# A nanobody against FlgN

The target is the flagellar biosynthesis protein FlgN from Natroniella, or possibly one domain of it.

Target sequence: MLKSEEEKIEQLKKQVDLYQELVELVEEEQELLKQGQQTVELKDEQREIRDEIAGIDLKFNLSQGDKLKLMAQSDDEKLKQLKPTLQKLYDLEKENQELVTSD

Starting nanobody, numbered sequentially along the chain: EVQLQASGGGLVQAGGSLRLSCAASRSLSDFYHMGWYRQAPGKQRELVASIDFLGYTYYPDSVKGRFAISRDNAENTVYLQMNSLKPEDTAVYYCNTLDLNLREFWGQGTQVTVSS

In silico complex, binder last:
């Protein structure tokens, strides 16, 4: 078994955890936006997570489609969470963009 | 249904610059992730730049500081500015998007050739 393949799978599982953490922070951002509150510190936390997510993609040369295909082929319960987590994240970010522009 | 048209490639001397364009058939607001990849003969395709929905950009070390991705939402176009080009940058360059429904789209490639 290639060490790089084992490392890639473990880092992809870590990336799913990072996406799930990001979802929580983006949900928190949405609540602040609805209240008309500033979001600067929360966006800084999100940025650190986004940078770590991107670092995994760059290190292993993964397109987003590559990751989605790996998830579709996997029996791993963590990797199966990637697609619904990404969809939730994207929906939240679209909603938040609309909240920013509605005032 | 999304069409991505990459252009701007060509032959350039080492140290030169090129600007690649990727025109999308839809608003860029429909895409969460946009990127440029390259593939040289006999090599695996590799990411060289990405920009996300919020405008954050990412680059591998091999091109960081030399390449810059940007977008123009009014023209539905993503750009790759490539400076200080090296023969190792010779490849077919492809643009790629992921939409908000997790569908991936690829443009046709544009050839970049850097001579020494």
């Amino acid at each position: 078994m290639l060490k790089s393949e084992e490392e890639k799978i473990e880092q992809l599982k870590k990336q799913v955890d990072l996406y799930q953490e990001l979802v929580e922070l983006v949900e928190e951002e949405q609540e602040l936006l609805k209240q008309g509150q500033q979001t600067v510190e929360l966006k800084d936390e999100q940025r650190e997570i986004r940078d770590e997510i991107a670092g995994i993609d760059l290190k292993f040369n993964l397109s987003q489609g590559d990751k989605l295909k790996l998830m579709a082929q996997s029996d791993d319960e963590k990797l199966k969470q990637l697609k619904p987590t990404l969809q939730k994240l994207y929906d939240l970010e679209k909603e938040n963009q609309e909240l920013v522009t509605s005032d | 249904e999304v069409q991505l048209q990459a252009s701007g490639g060509g032959l350039v001397q080492a140290g030169g610059s090129l600007r690649l364009s990727c025109a999308a058939s839809r608003s860029l607001s429909d895409f969460y992730h946009m990127g440029w990849y390259r593939q040289a003969p006999g090599k695996q395709r590799e990411l060289v730049a990405s920009i996300d929905f919020l405008g954050y950009t990412y680059y591998p070390d091999s091109v960081k500081g030399r390449f810059a991705i940007s977008r123009d939402n009014a023209e539905n176009t993503v750009y790759l500015q490539m400076n200080s080009l090296k023969p190792e940058d010779t490849a077919v360059y492809y643009c790629n998007t992921l939409d908000l429904n997790l569908r991936e789209f690829w443009g046709q490639g544009t050839q970049v050739t850097v001579s020494s």

Every structure and binding effect described here comes from computation, not measurement.

## Aromatic and leucine contacts in CDR2 and CDR3

The first mutant is Y58->S + D99->Q + L100->M. In the binder's CDR2, Y58 hydrogen-bonds to target D51 and rests against A54. In CDR3, D99 grazes target Y90, while L100 touches target K94 and makes a backbone hydrogen bond to Q87. Predicted affinity is much lower, so the starting design remains the incumbent. S58 only brushes A54, Q99 has no lasting contact, and M100 moves to Y90. Losing the tyrosine's ring and reach may be costly, but the replacements cannot be judged separately.

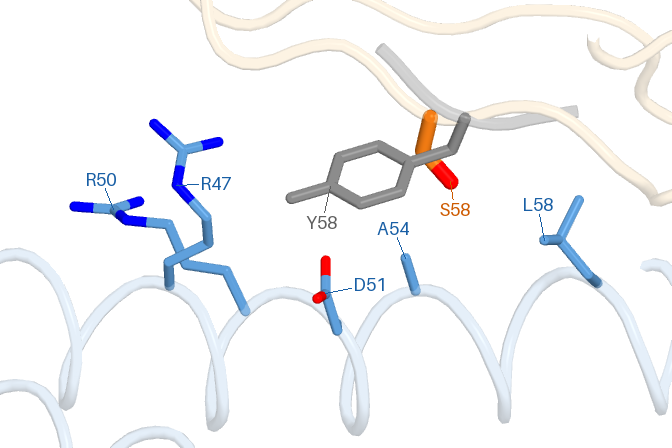
Y58->S near target R50, D51 and A54, with the old side chain gray, the new one orange and target residues blue. Each close-up shows one of several predicted models, with close polar atoms joined by dashes; only those that persist from model to model count as bonds in the text.

L98->I alters a CDR3 leucine that lies against target Q64 and Y90. This mutant is expected to be a much weaker binder. I98 keeps Q64 but loses Y90. Isoleucine is the same size as leucine but branches nearer the backbone, so shape probably matters here.

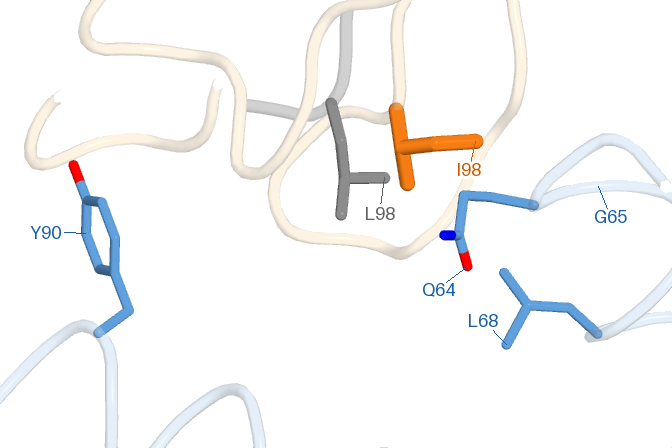
L98->I beside target Q64, L68 and Y90.

Further along CDR3, L102->T replaces a side chain nestled against target K83, L86, Q87 and Y90. The replacement is computed to be unfavorable. T102 retains only K83, probably because a short, polar side chain cannot cover this partly hydrophobic helix face.

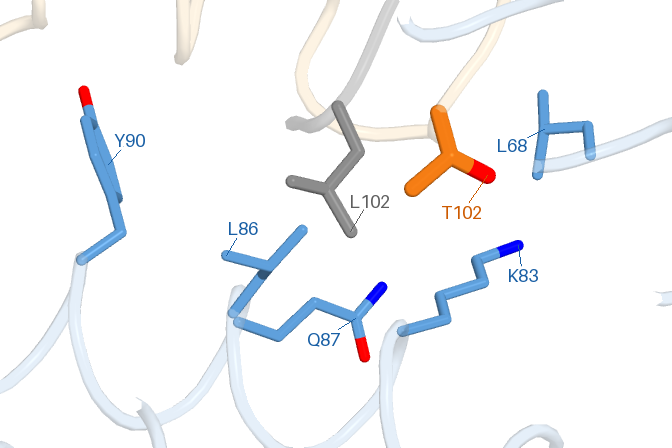
L102->T among target K83, L86, Q87 and Y90.

## The CDR2 tip and its neighbors

L54->V shortens a CDR2 residue that only skims target R50 and E93. Predicted affinity is higher, and this mutant becomes the incumbent. V54 sits against E93, binder D52 gains a salt bridge to target R50, and binder Y32 and Y56 gain hydrogen bonds to target D91 and the R50 backbone, respectively. Some contact with target R47 and L58 is lost, but the compact valine may let the loop settle closer.

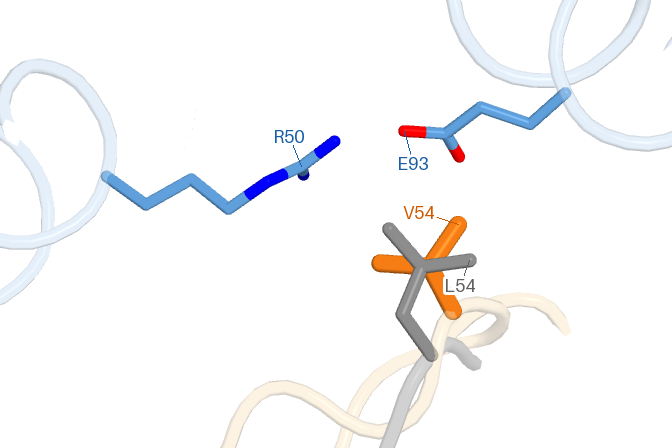
L54->V with target R50 and E93.

Next door, F53->L exchanges a ring that lies across target E93, K94 and Q97. Predicted affinity is about the same, and the incumbent stays. L53 keeps those partners and adds a backbone hydrogen bond to Q97, suggesting that aromaticity is dispensable.

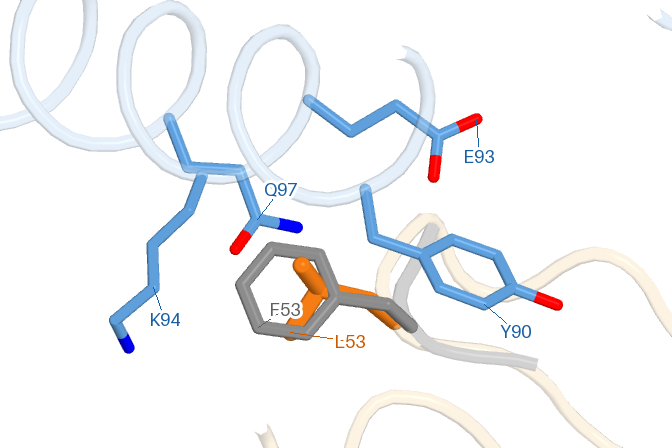
F53->L beside target E93, K94 and Q97.

F53->N puts a small amide in place of that same ring. The replacement is computed to be roughly neutral and is not kept. N53 makes only glancing contact with target Y90, E93 and Q97, so the ring's packing may contribute little, or shifts elsewhere may compensate.

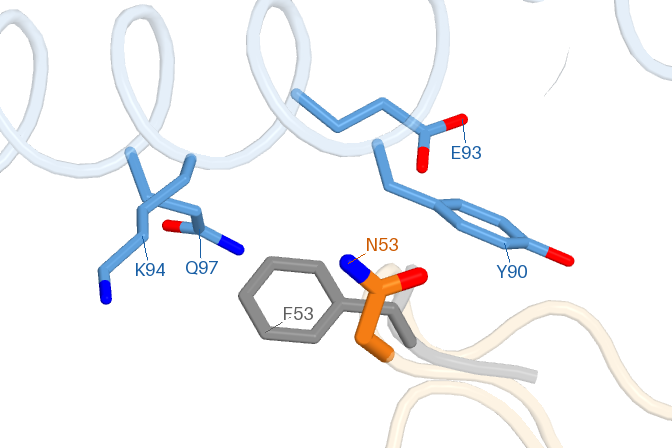
F53->N near target Y90, E93 and Q97.

Y32->R + H33->Q + F53->S combines the F53 site with CDR1, where Y32 touches target Y90 and hydrogen-bonds to D91, and H33 touches target Q64. The mutant is expected to be a weaker binder. R32 reaches to target L86, Q33 scarcely meets Q64, and S53 keeps just a backbone hydrogen bond to Q97. Loosening CDR1 from Y90 and Q64 could explain this, though no replacement is isolated.

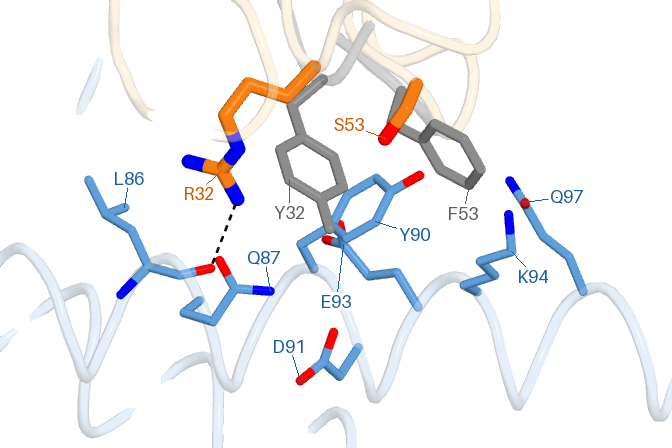
Y32->R and F53->S near target L86, Y90, D91 and Q97.

Y56->D + Y58->V + N96->K changes both contacting tyrosines of CDR2. Y56 spans target R50, D51 and A54, and Y58 covers A54, D57 and L58, each with hydrogen bonding; CDR3's N96 grazes target S63. Predicted affinity is lower. The nanobody docks differently, with D56 salt-bridged to target K83, K96 hydrogen-bonded to Y90 and V58 without a stable partner. The tyrosines may have anchored the original orientation, although the new lysine could also drive the move.

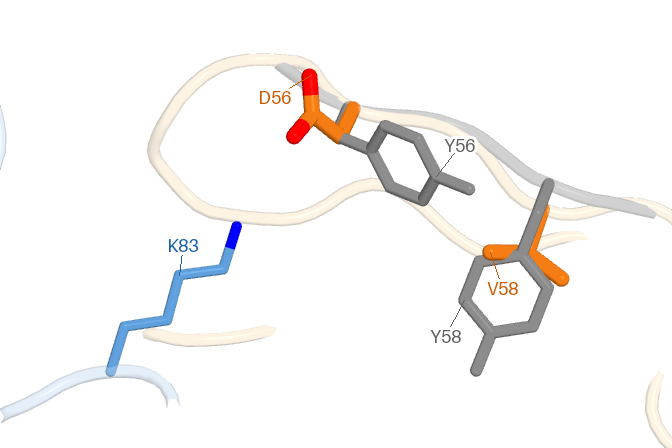
Y56->D and Y58->V with target K83, the old binder overlaid on the new pose.

## The S63–D66 turn and the area around Y90

E104->K reverses a charge in CDR3. Binder E104 hydrogen-bonds to target S63 and the G65 backbone, and lies against G65, close to the like-charged D66. The replacement is computed to be strongly unfavorable. No reliable binding arrangement emerges. Lysine might seem to suit D66, but its side chain cannot accept a hydrogen bond from a backbone NH, as a carboxylate can.

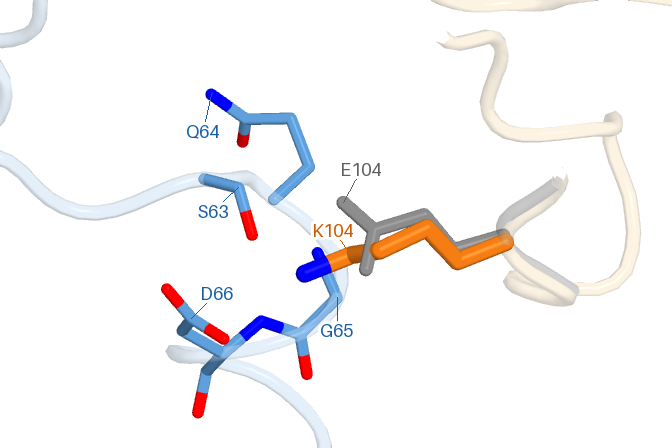
E104->K near target S63, G65 and D66, overlaid on the earlier design's pose.

In V54->Y + Y59->L + E104->Q, the binder gives up V54 against target E93, Y59 at the edge of target L58, and the glutamate beside S63 and G65. Predicted affinity is far lower. The docking is again too uncertain to read. Crowding at position 54 and loss of the charge at 104 are both plausible causes.

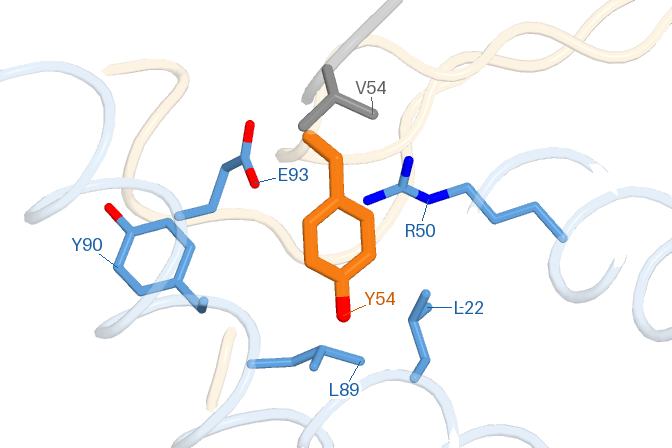
V54->Y near target R50, L89, Y90 and E93.

E104->A trims the side chain that bonds to target S63 and G65 down to a methyl group. This mutant is expected to be a much weaker binder. A104 merely brushes Q64, the pose shifts, and framework residues Y37 and R45 lose their contacts with target S63 and N61. The carboxylate appears to help hold this whole side in place.

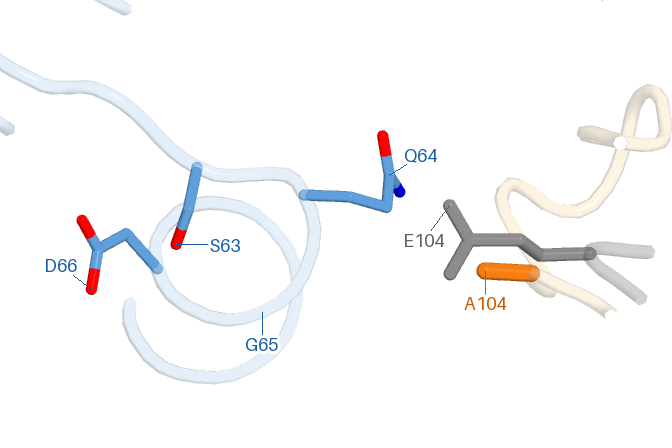
E104->A beside target S63, Q64, G65 and D66.

Back in CDR1, Y32->D removes the ring that touches target Y90 and hydrogen-bonds to D91. Predicted affinity is essentially unchanged, so the incumbent stands. D32 still meets Y90, despite lying near the like-charged E93. The D91 bond seems expendable.

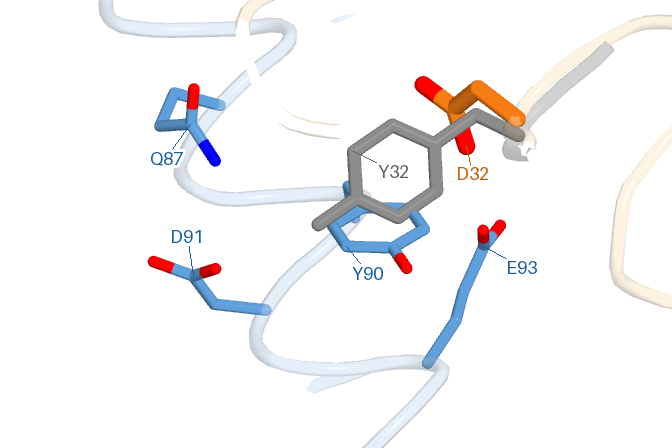
Y32->D near target Y90, D91 and E93.

E104->H offers target S63 and G65 an imidazole in place of their carboxylate partner. The replacement is computed to be highly unfavorable. The modelled complex has no dependable orientation, which again suggests a need for an acid here.

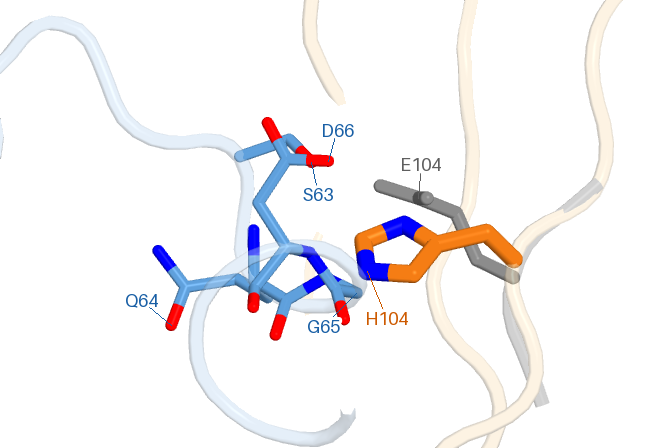
E104->H near target S63, G65 and D66, overlaid on the earlier design's pose.

Y32->V places a small hydrophobic residue where tyrosine meets target Y90 and D91. The mutant is expected to be a stronger binder and becomes the incumbent, carrying V54 with it. V32 keeps the Y90 contact, and binder Y56 now rests against target D51. Valine may fit Y90 without aspartate's charge or tyrosine's bulk, but several hydrogen bonds vanish, so the contacts explain the gain only partly.

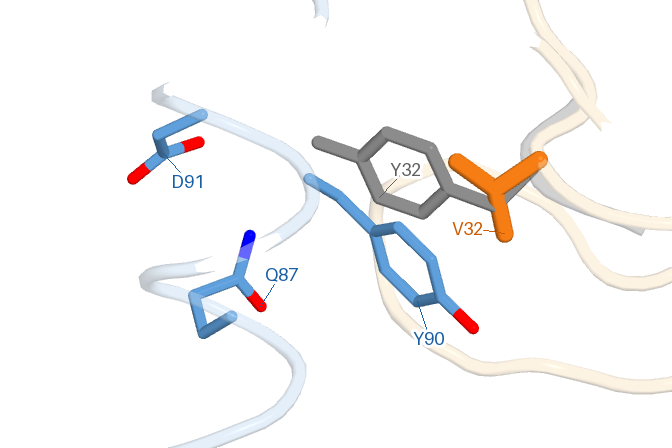
Y32->V beside target Q87, Y90 and D91.

## CDR3 and the target's Q64–K94 surface

V32->Y + L100->S + N101->G restores the tyrosine where V32 touches target Y90, and shrinks two CDR3 residues: L100, whose backbone bonds to target Q87, and N101, which has no lasting contact. Predicted affinity hardly moves, and the incumbent is retained. Y32 touches Y90 and K94, S100 skims Q87, and G101 has no partner. The CDR3 replacements may offset the loss of valine, but that is untested.

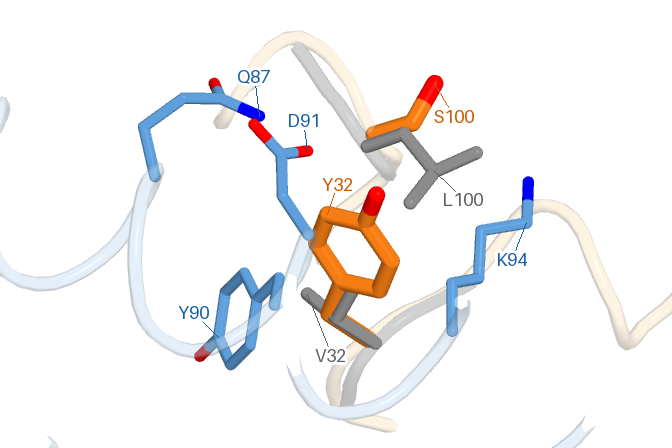
V32->Y and L100->S near target Q87, Y90 and K94.

L98->W enlarges the leucine, which now touches target Q64 and L68. Predicted affinity is much lower. W98 keeps only Q64, while binder V32, H33 and Y37 lose target Y90, Q64 and S63, respectively. The double ring is probably too large and pushes its neighbors away.

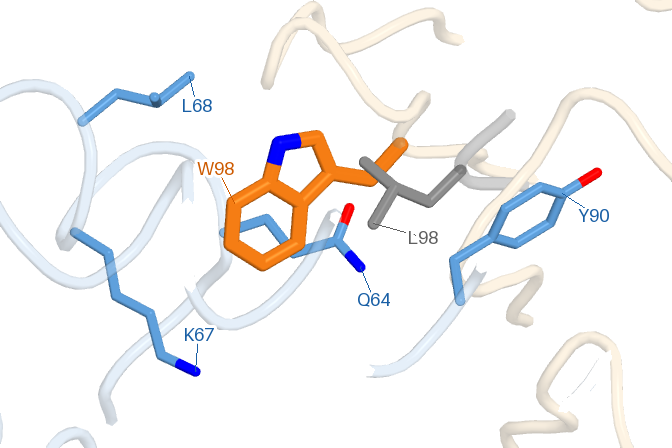
L98->W among target Q64, K67, L68 and Y90.

F53->S + L98->F + E104->D changes the ring over target E93, K94 and Q97, the leucine against Q64 and L68, and the glutamate bonded to S63 and G65. The combination is computed to be favorable and becomes the incumbent. S53 touches Y90 and hydrogen-bonds to E93, F98 keeps Q64 and L68, and D104 lies against G65. Binder Y37 gains target L62, though binder D52 loses its salt bridge to R50. No single replacement can take the credit. D104 lacks the glutamate's hydrogen bonds, so the negative charge may matter more than those particular bonds.

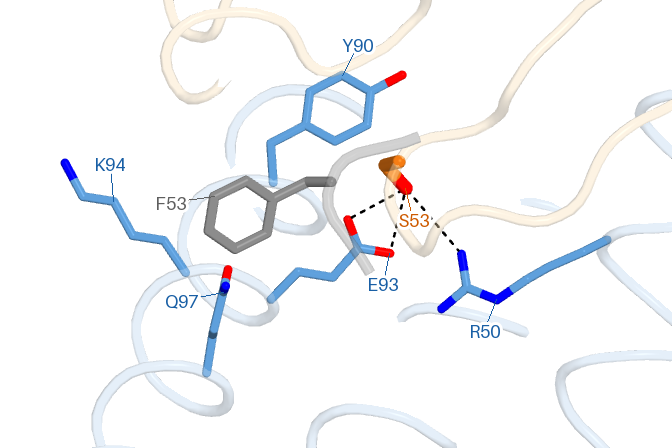
F53->S near target Y90, E93, K94 and Q97.

N101->F puts a ring at a CDR3 position that only grazes target Q87. The mutant is expected to be a far weaker binder. F101 hardly reaches target K83, and binder Y37 loses its packing against target L62. These small changes do not explain so large a drop; the loop's shape may be disturbed.

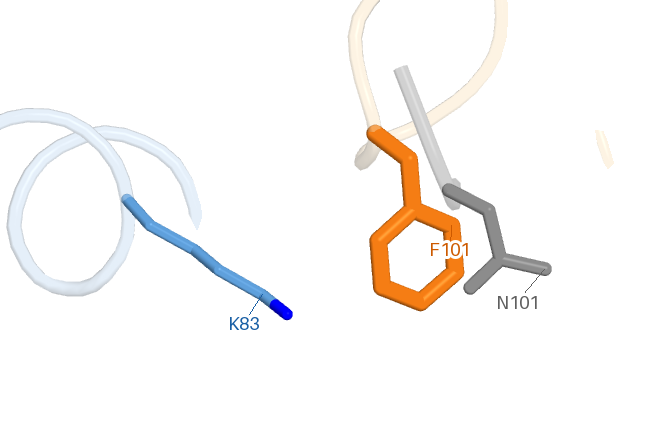
N101->F with target K83, the old binder overlaid on the new pose.

L100->K replaces the leucine that touches target K94 and bonds through its backbone to Q87. The replacement is computed to be about neutral and is not adopted. K100 loses K94 but keeps the backbone bond, suggesting that the side chain matters little.

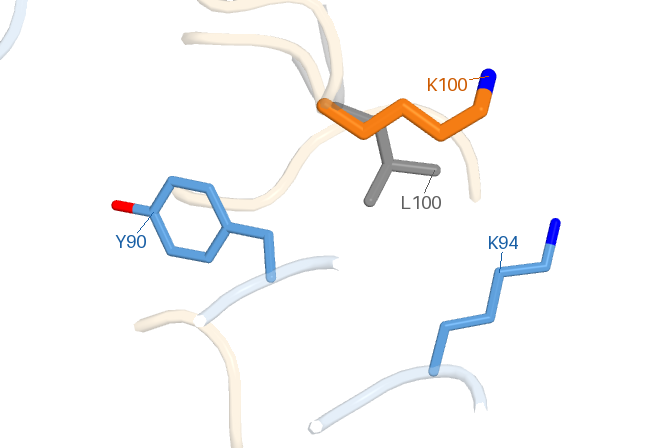
L100->K near target Y90 and K94.

## The complete interface

The best design carries Y32->V + F53->S + L54->V + L98->F + E104->D. Its modelled interface is confident, and its predicted affinity is much higher than that of the starting nanobody.

Final sequence: EVQLQASGGGLVQAGGSLRLSCAASRSLSDFVHMGWYRQAPGKQRELVASIDSVGYTYYPDSVKGRFAISRDNAENTVYLQMNSLKPEDTAVYYCNTFDLNLRDFWGQGTQVTVSS

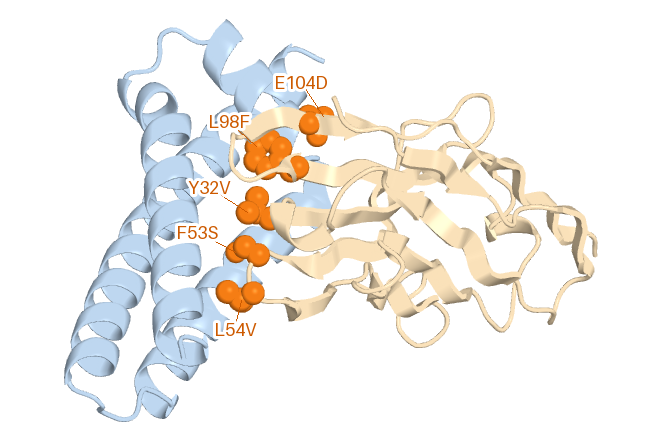
The final complex, with the target pale blue, the binder pale orange and side chains that differ from the start as orange spheres.

The predictions favor an acid at binder position 104, beside target G65, and leucine or phenylalanine at 98, against Q64 and L68. They favor leucine at 102 to cover the helix face from target K83 to Y90, and compact valines at 32 and 54, against Y90 and E93. Tyrosines at 56 and 58 seem worth keeping along target R47 to A54, although they were replaced only in combinations. Framework residues Y37, R45 and L47 complete the interface from target D57 to D66. Binder positions 53 and 100 appear tolerant.

The replacements to avoid, on these predictions, are lysine, histidine or alanine at 104, isoleucine or tryptophan at 98, threonine at 102 and phenylalanine at 101.